# Side-chain replacements in a minibinder against GlpE

The target is the bacterial thiosulfate sulfurtransferase GlpE.

Target sequence: MNDQKPFSPQDIRPAAGYAGDITPQKAWEWVHQDKALLIDVRTSAELAWVGYVPGGVHIAWKEWPGMVGNEQFDHRLEEVAPDLTRPLLFLCRSGQRSVFAAQRATALGYTAAYNILDGFEGVLDAHGHRNTVSGWRSLDLPWQQG

Starting binder sequence: MSKEEIEEFLKENLSEKQLEEAYEKLDDRQAMIDFIYEVLKEKGEDPDDDDNLLYNEFIYMLSKWYEYENR

Modelled complex:
Amino acid sequence: MNDQKPFSPQDIRPAAGYAGDITPQKAWEWVHQDKALLIDVRTSAELAWVGYVPGGVHIAWKEWPGMVGNEQFDHRLEEVAPDLTRPLLFLCRSGQRSVFAAQRATALGYTAAYNILDGFEGVLDAHGHRNTVSGWRSLDLPWQQG
Amino acid sequence: MSKEEIEEFLKENLSEKQLEEAYEKLDDRQAMIDFIYEVLKEKGEDPDDDDNLLYNEFIYMLSKWYEYENR
Repeated sequence: MNDQKPFSPQDIRPAAGYAGDITPQKAWEWVHQDKALLIDVRTSAELAWVGYVPGGVHIAWKEWPGMVGNEQFDHRLEEVAPDLTRPLLFLCRSGQRSVFAAQRATALGYTAAYNILDGFEGVLDAHGHRNTVSGWRSLDLPWQQG
Repeated sequence: MSKEEIEEFLKENLSEKQLEEAYEKLDDRQAMIDFIYEVLKEKGEDPDDDDNLLYNEFIYMLSKWYEYENR
């Protein structure tokens, strides 16, 4: 909690249970330099209709119908990232589901599983809107829409 | 999923006035998403919930509706 004060060089903040939280800008920098794998854990419909990050891998944490947990999450993760030391950057809608995904990856033995702060759409602003004050899209990082 | 099934979902979850409002926003995905947040609040759902069930049902139905309109 004491690290909630903004410091300009704080792009990565360690966390208990996973490697840490990373800003979307630093996450893109790592992905662009081939230093990390971006894994979008949103539903298929969110990627298809709301938008997605090109070049990322999709492994849903939960899925329609019923937003039930993805029984194939562990298997798909091991398939896409057989090297347990490869940095993994988990992305969801606003940074909540991706914490659970990063924690699960850490429990599986991944040593560098990170949560991307604020997700794809960002947090709610004062008017109840997303994609305004934070998040991958509001920062004009690479994204596409289907 | 058929277009009729999508329309049935919308009728079950939106009032007649809300359904008219949704049709006005068909070409603006962000305006539609913001509208769905207001619908969720009216129904007592938490709009800050990252993986809200009803939100994701709406997104699924809208994604399929869009596929029908753009095939």

All structures and binding effects described here are computed predictions, not experimental measurements.

## R to V at position 29

This mutant scores below the starting design, which serves as the first reference. In binder helix 3, R29 hydrogen-bonds to the target backbone at W49 and G146 and rests against W49 and Q145. Valine keeps only the nonpolar contact with W49, suggesting that arginine's reach and polar tip matter.

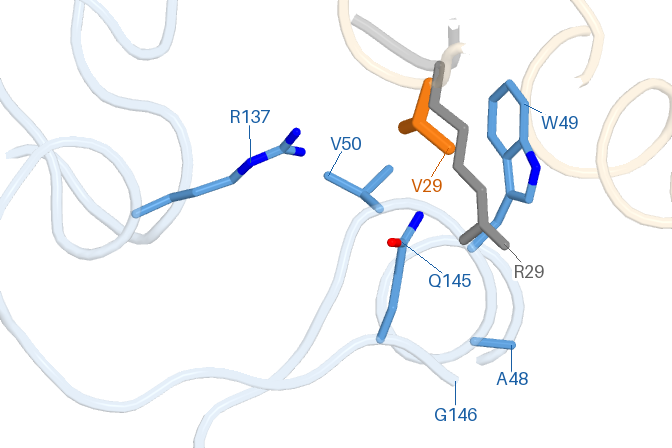
R to V at position 29, with the old side chain gray, the new one orange, and target residues including W49, Q145 and G146 blue. Throughout, dashed lines are the polar contacts of just the one model drawn; the text counts only contacts that most of the models share.

## D to E at position 50

Glutamate at this loop position is predicted to bind better. Aspartate already forms a salt bridge with target R97 and hydrogen bonds within the target's S94–R97 loop. Glutamate keeps the bridge and adds contact with R93 and bonds to the backbone of G95 and Q96. Its extra carbon probably seats the carboxylate deeper in that loop. The mutant becomes the reference.

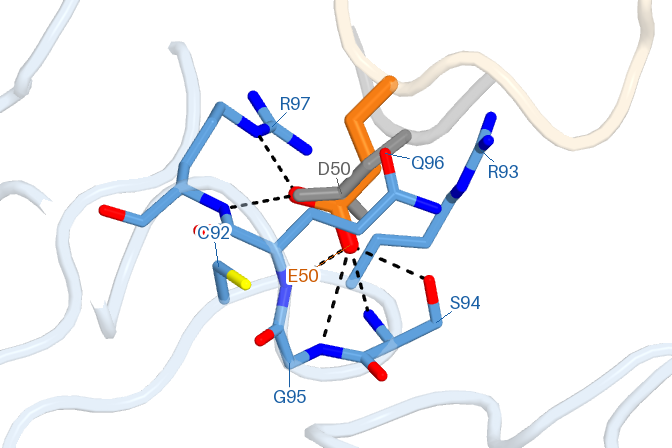
D to E at position 50, beside target residues C92 through R97.

## I to L at position 33

The leucine mutant scores above the reference and is carried forward. Both isomers lie against target W49 and V50 from helix 3. Elsewhere, binder Y37 gains a hydrogen bond to target E121, and binder P47 meets target L124, so the different branching may help by letting neighboring residues settle.

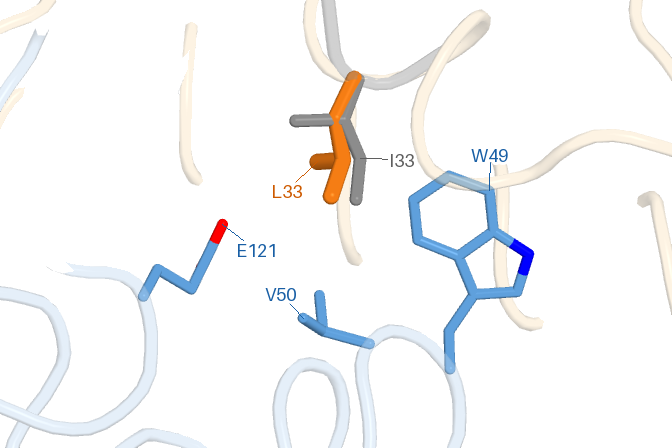
I to L at position 33, with target W49, V50 and E121.

## R to F at position 29 and S to L at position 63

Together, these replacements score far below the reference. Binder R29 bonds to the target backbone, while S63 in helix 4 sits against target A45 and W49. The mutant cannot be placed reliably on the target, so no new contacts explain the drop.

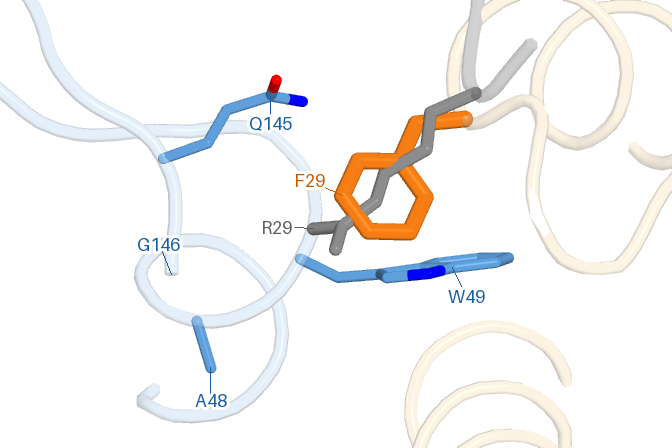
R to F at position 29, with target W49, Q145 and G146.

## M to V at position 32

Predicted binding is worse with valine at this helix 3 site. Like methionine, it touches target W49, but binder L62 loses that residue, and the contacts gained with L33 disappear. A short, branched side chain may fit here less well than flexible methionine.

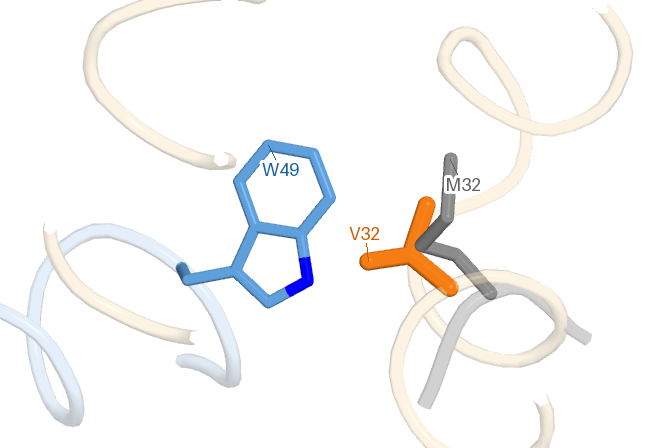
M to V at position 32, next to target W49.

## D to H at position 34

Histidine scores below the reference. Either side chain reaches target H129 from helix 3, and the only contact lost is between binder P47 and target L124. The local contacts offer no clear explanation.

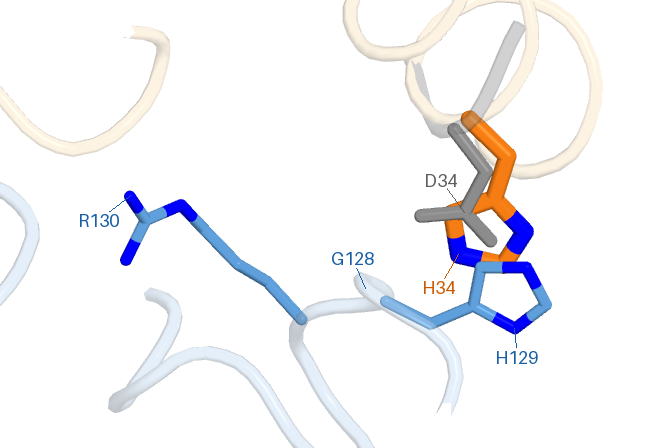
D to H at position 34, with target G128, H129 and R130.

## N to H at position 56

This mutant scores about level with the reference, so asparagine stays. In helix 4, N56 touches target M67, and the larger histidine spans E46, W64 and M67. Meanwhile, binder Y37 loses target L124, and binder D48 loses a bond to target R93. Gains and losses may cancel.

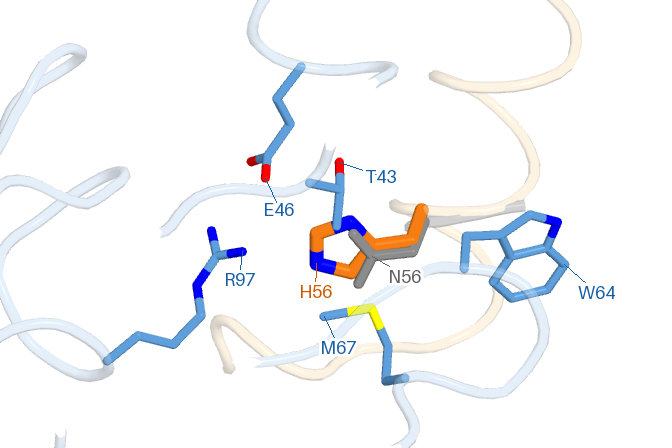
N to H at position 56, among target E46, W64 and M67.

## L to F at position 62

The phenylalanine mutant is predicted to bind worse. Both residues contact target W49 from helix 4, and binder I36 now reaches it too. No lost contact accounts for the result, though the rigid ring may crowd this cluster.

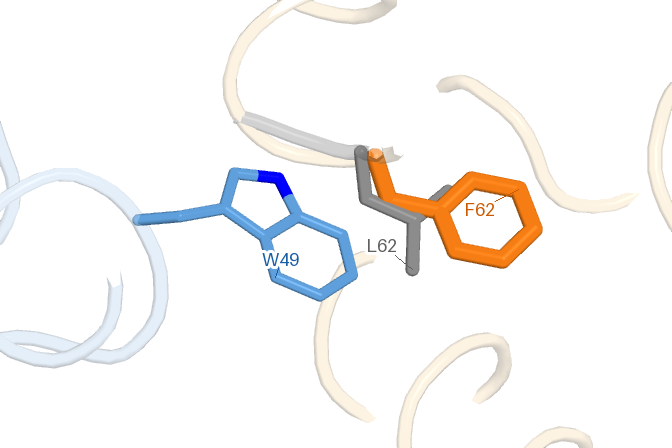
L to F at position 62, beside target W49.

## L to V at position 33 and L to E at position 53

This pair falls far below the reference in score. The shorter V33 keeps target W49 but loses V50. In helix 4, L53 covers target W64, G66 and M67, whereas glutamate hydrogen-bonds to W64 and the G66 backbone and gives up M67. Lost hydrophobic contact or a charge on a largely nonpolar patch could be responsible.

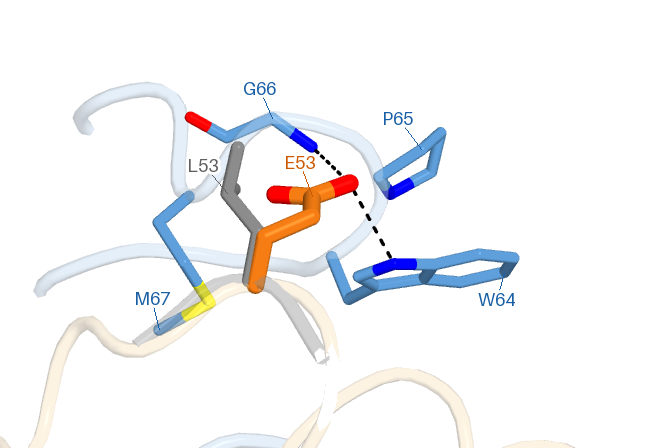
L to E at position 53, with target W64, G66 and M67.

## E to N at position 50

With asparagine, the design is expected to bind worse. The neutral amide hydrogen-bonds to target R93, Q96 and R97, but glutamate's salt bridge to R97 and bonds to S94 and G95 are gone. Since aspartate also scores below glutamate, this site appears to reward both negative charge and length.

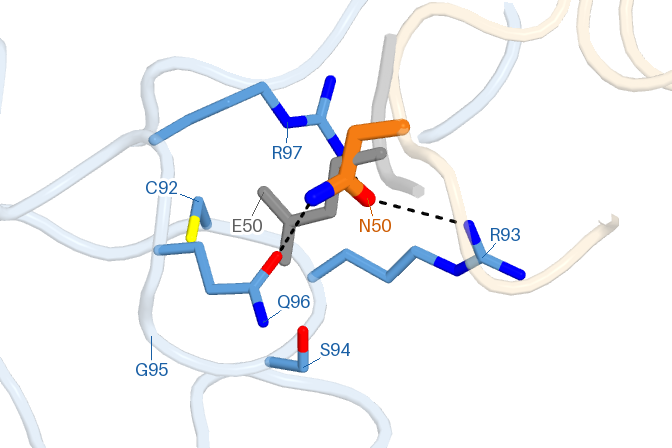
E to N at position 50, beside target residues C92 through R97.

## D to N at position 34

Predicted binding is essentially unchanged, and the reference keeps aspartate. Asparagine still touches target H129 and adds a hydrogen bond to the R130 backbone. Charge seems dispensable here, which suggests that histidine's earlier penalty comes from its size or shape.

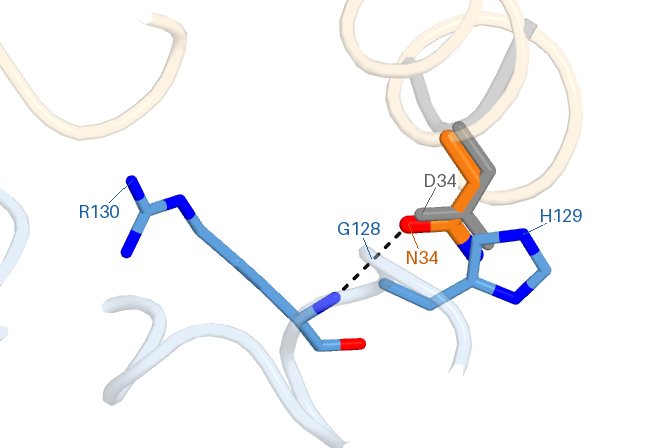
D to N at position 34, with target G128, H129 and R130.

## D to K at position 48 and S to Y at position 63

The double mutant scores below the reference. In the binder loop, lysine loses aspartate's salt bridge to target R130 and its backbone bond to target R93. Y63 adds target A48 to serine's contacts with A45 and W49. A positive charge near arginines is plausibly costly, but its effect cannot be separated from tyrosine's bulk.

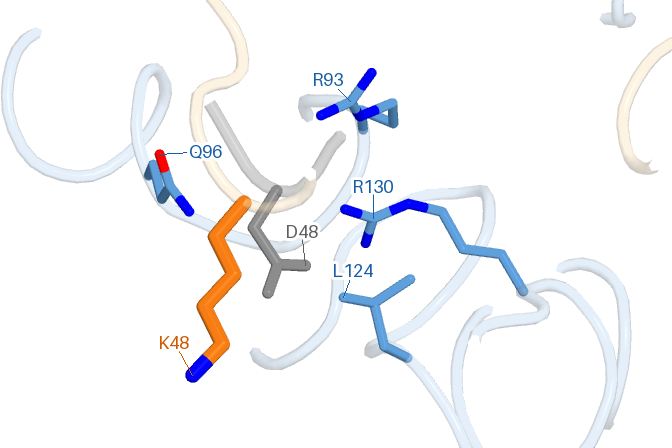
D to K at position 48, with target R93, Q96, L124 and R130.

## L to G at position 53 and I to L at position 59

This combination is predicted to bind far worse. Glycine only grazes target W64 and M67, which leucine covers, while L59 keeps isoleucine's contacts with target A45, E46 and W49. Glycine may both expose the patch and loosen helix 4, although neither replacement is tested alone.

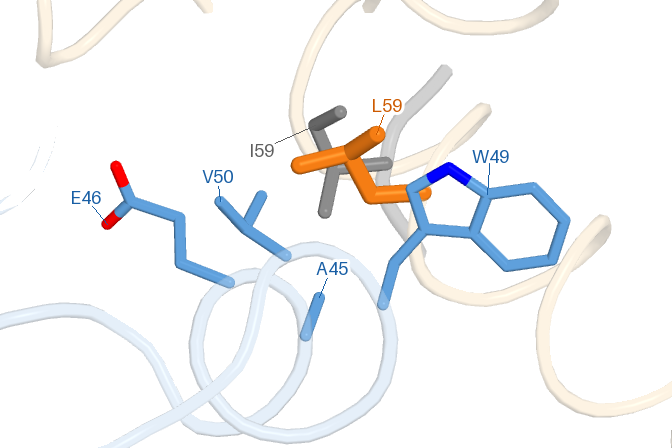
I to L at position 59, with target A45, E46, W49 and V50.

## Y to S at position 60 and Y to W at position 66

These helix 4 replacements put the score below the reference. Binder Y60 spans target A45 and W64, but serine reaches only W64. At position 66, either ring lies against target W49. Losing the broad surface of Y60 is a likely cost, though the tryptophan may contribute.

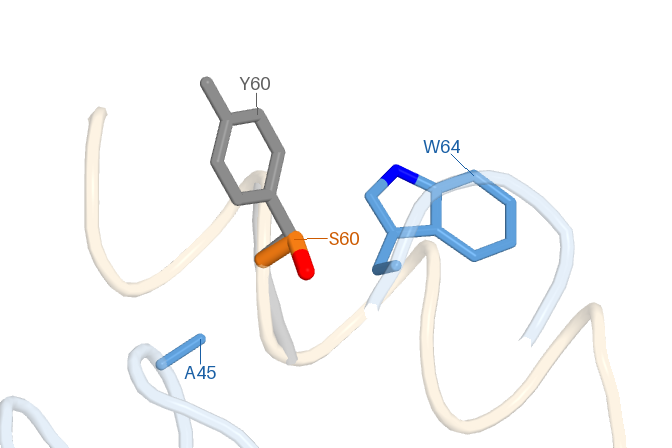
Y to S at position 60, with target A45 and W64.

## F to L at position 35 and E to D at position 38

This helix 3 mutant is predicted to bind better and becomes the reference. Position 35 makes no lasting target contact before or after. Neither does E38, but the shorter D38 hydrogen-bonds to target H129. Binder Y37 switches a hydrogen bond from target E121 to R93, while binder Y55 picks up E121. The H129 bond may help, as may altered packing within the binder, so the credit belongs to the pair.

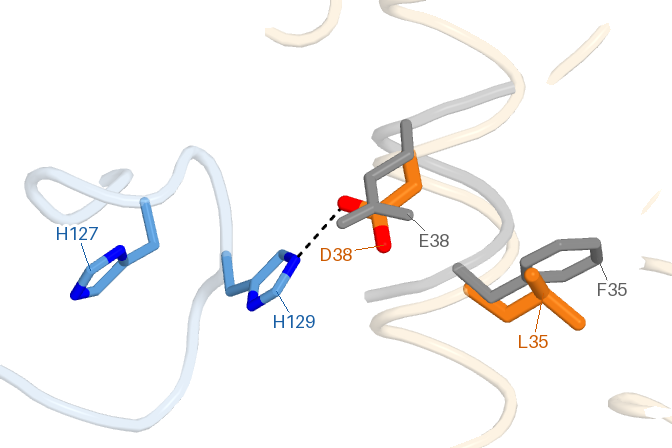
E to D at position 38 and F to L at position 35, with target H127 and H129.

## E to D at position 57

The mutant scores about the same as the reference and is not kept. In helix 4, glutamate leans against target W64, whereas aspartate hydrogen-bonds to it, and binder N56 loses its own contact with that ring. The exchange appears even.

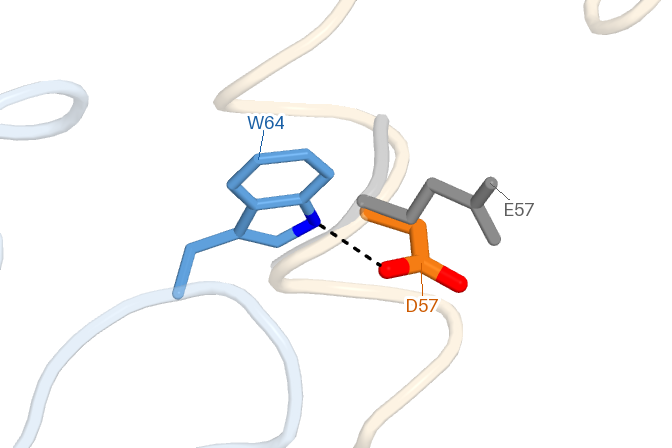
E to D at position 57, beside target W64.

## The resulting design

The best design carries D to E at position 50, I to L at position 33, F to L at position 35 and E to D at position 38. It is predicted to bind far better than the start, with a confidently modelled interface.

Final binder sequence: MSKEEIEEFLKENLSEKQLEEAYEKLDDRQAMLDLIYDVLKEKGEDPDDEDNLLYNEFIYMLSKWYEYENR

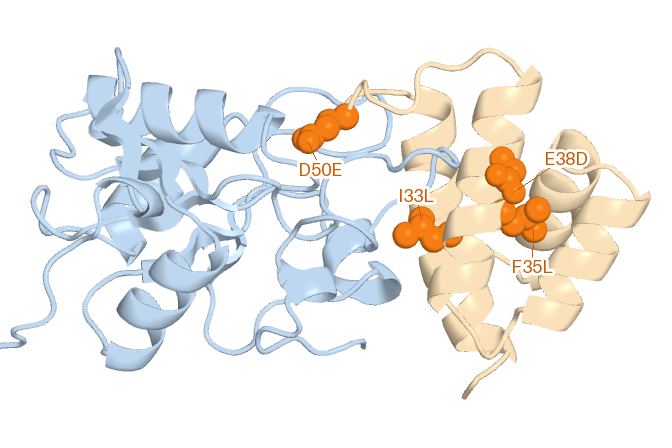
The final complex, with the target pale blue, the binder pale orange and the side chains that differ from the start as orange spheres.

## What GlpE wants from a binder

The predictions favor an acidic binder loop facing the target's basic residues. Glutamate at position 50 is the clearest preference, pairing with target R97 and bonding to the nearby backbone. Binder D48 and D51 form salt bridges with target R130 and K62, respectively.

Around target W49, the favored arrangement is a close-fitting shell of binder M32, L33, I59, L62, S63 and Y66, with R29 bonding to the target backbone. Target W64 and M67 form another largely nonpolar patch, met by binder L53, N56, E57 and Y60. Polar groups on binder Y37, D38 and Y55 supply further hydrogen bonds, while N34, H56 and D57 are tolerated without predicted gain.

The predictions argue against valine at binder position 29 or 32, histidine at 34, asparagine at 50 and phenylalanine at 62. Less certainly, because the evidence comes from paired replacements, they also discourage a charged or absent side chain at 53, a positive charge at 48, a small residue at 60 and bulk at 63.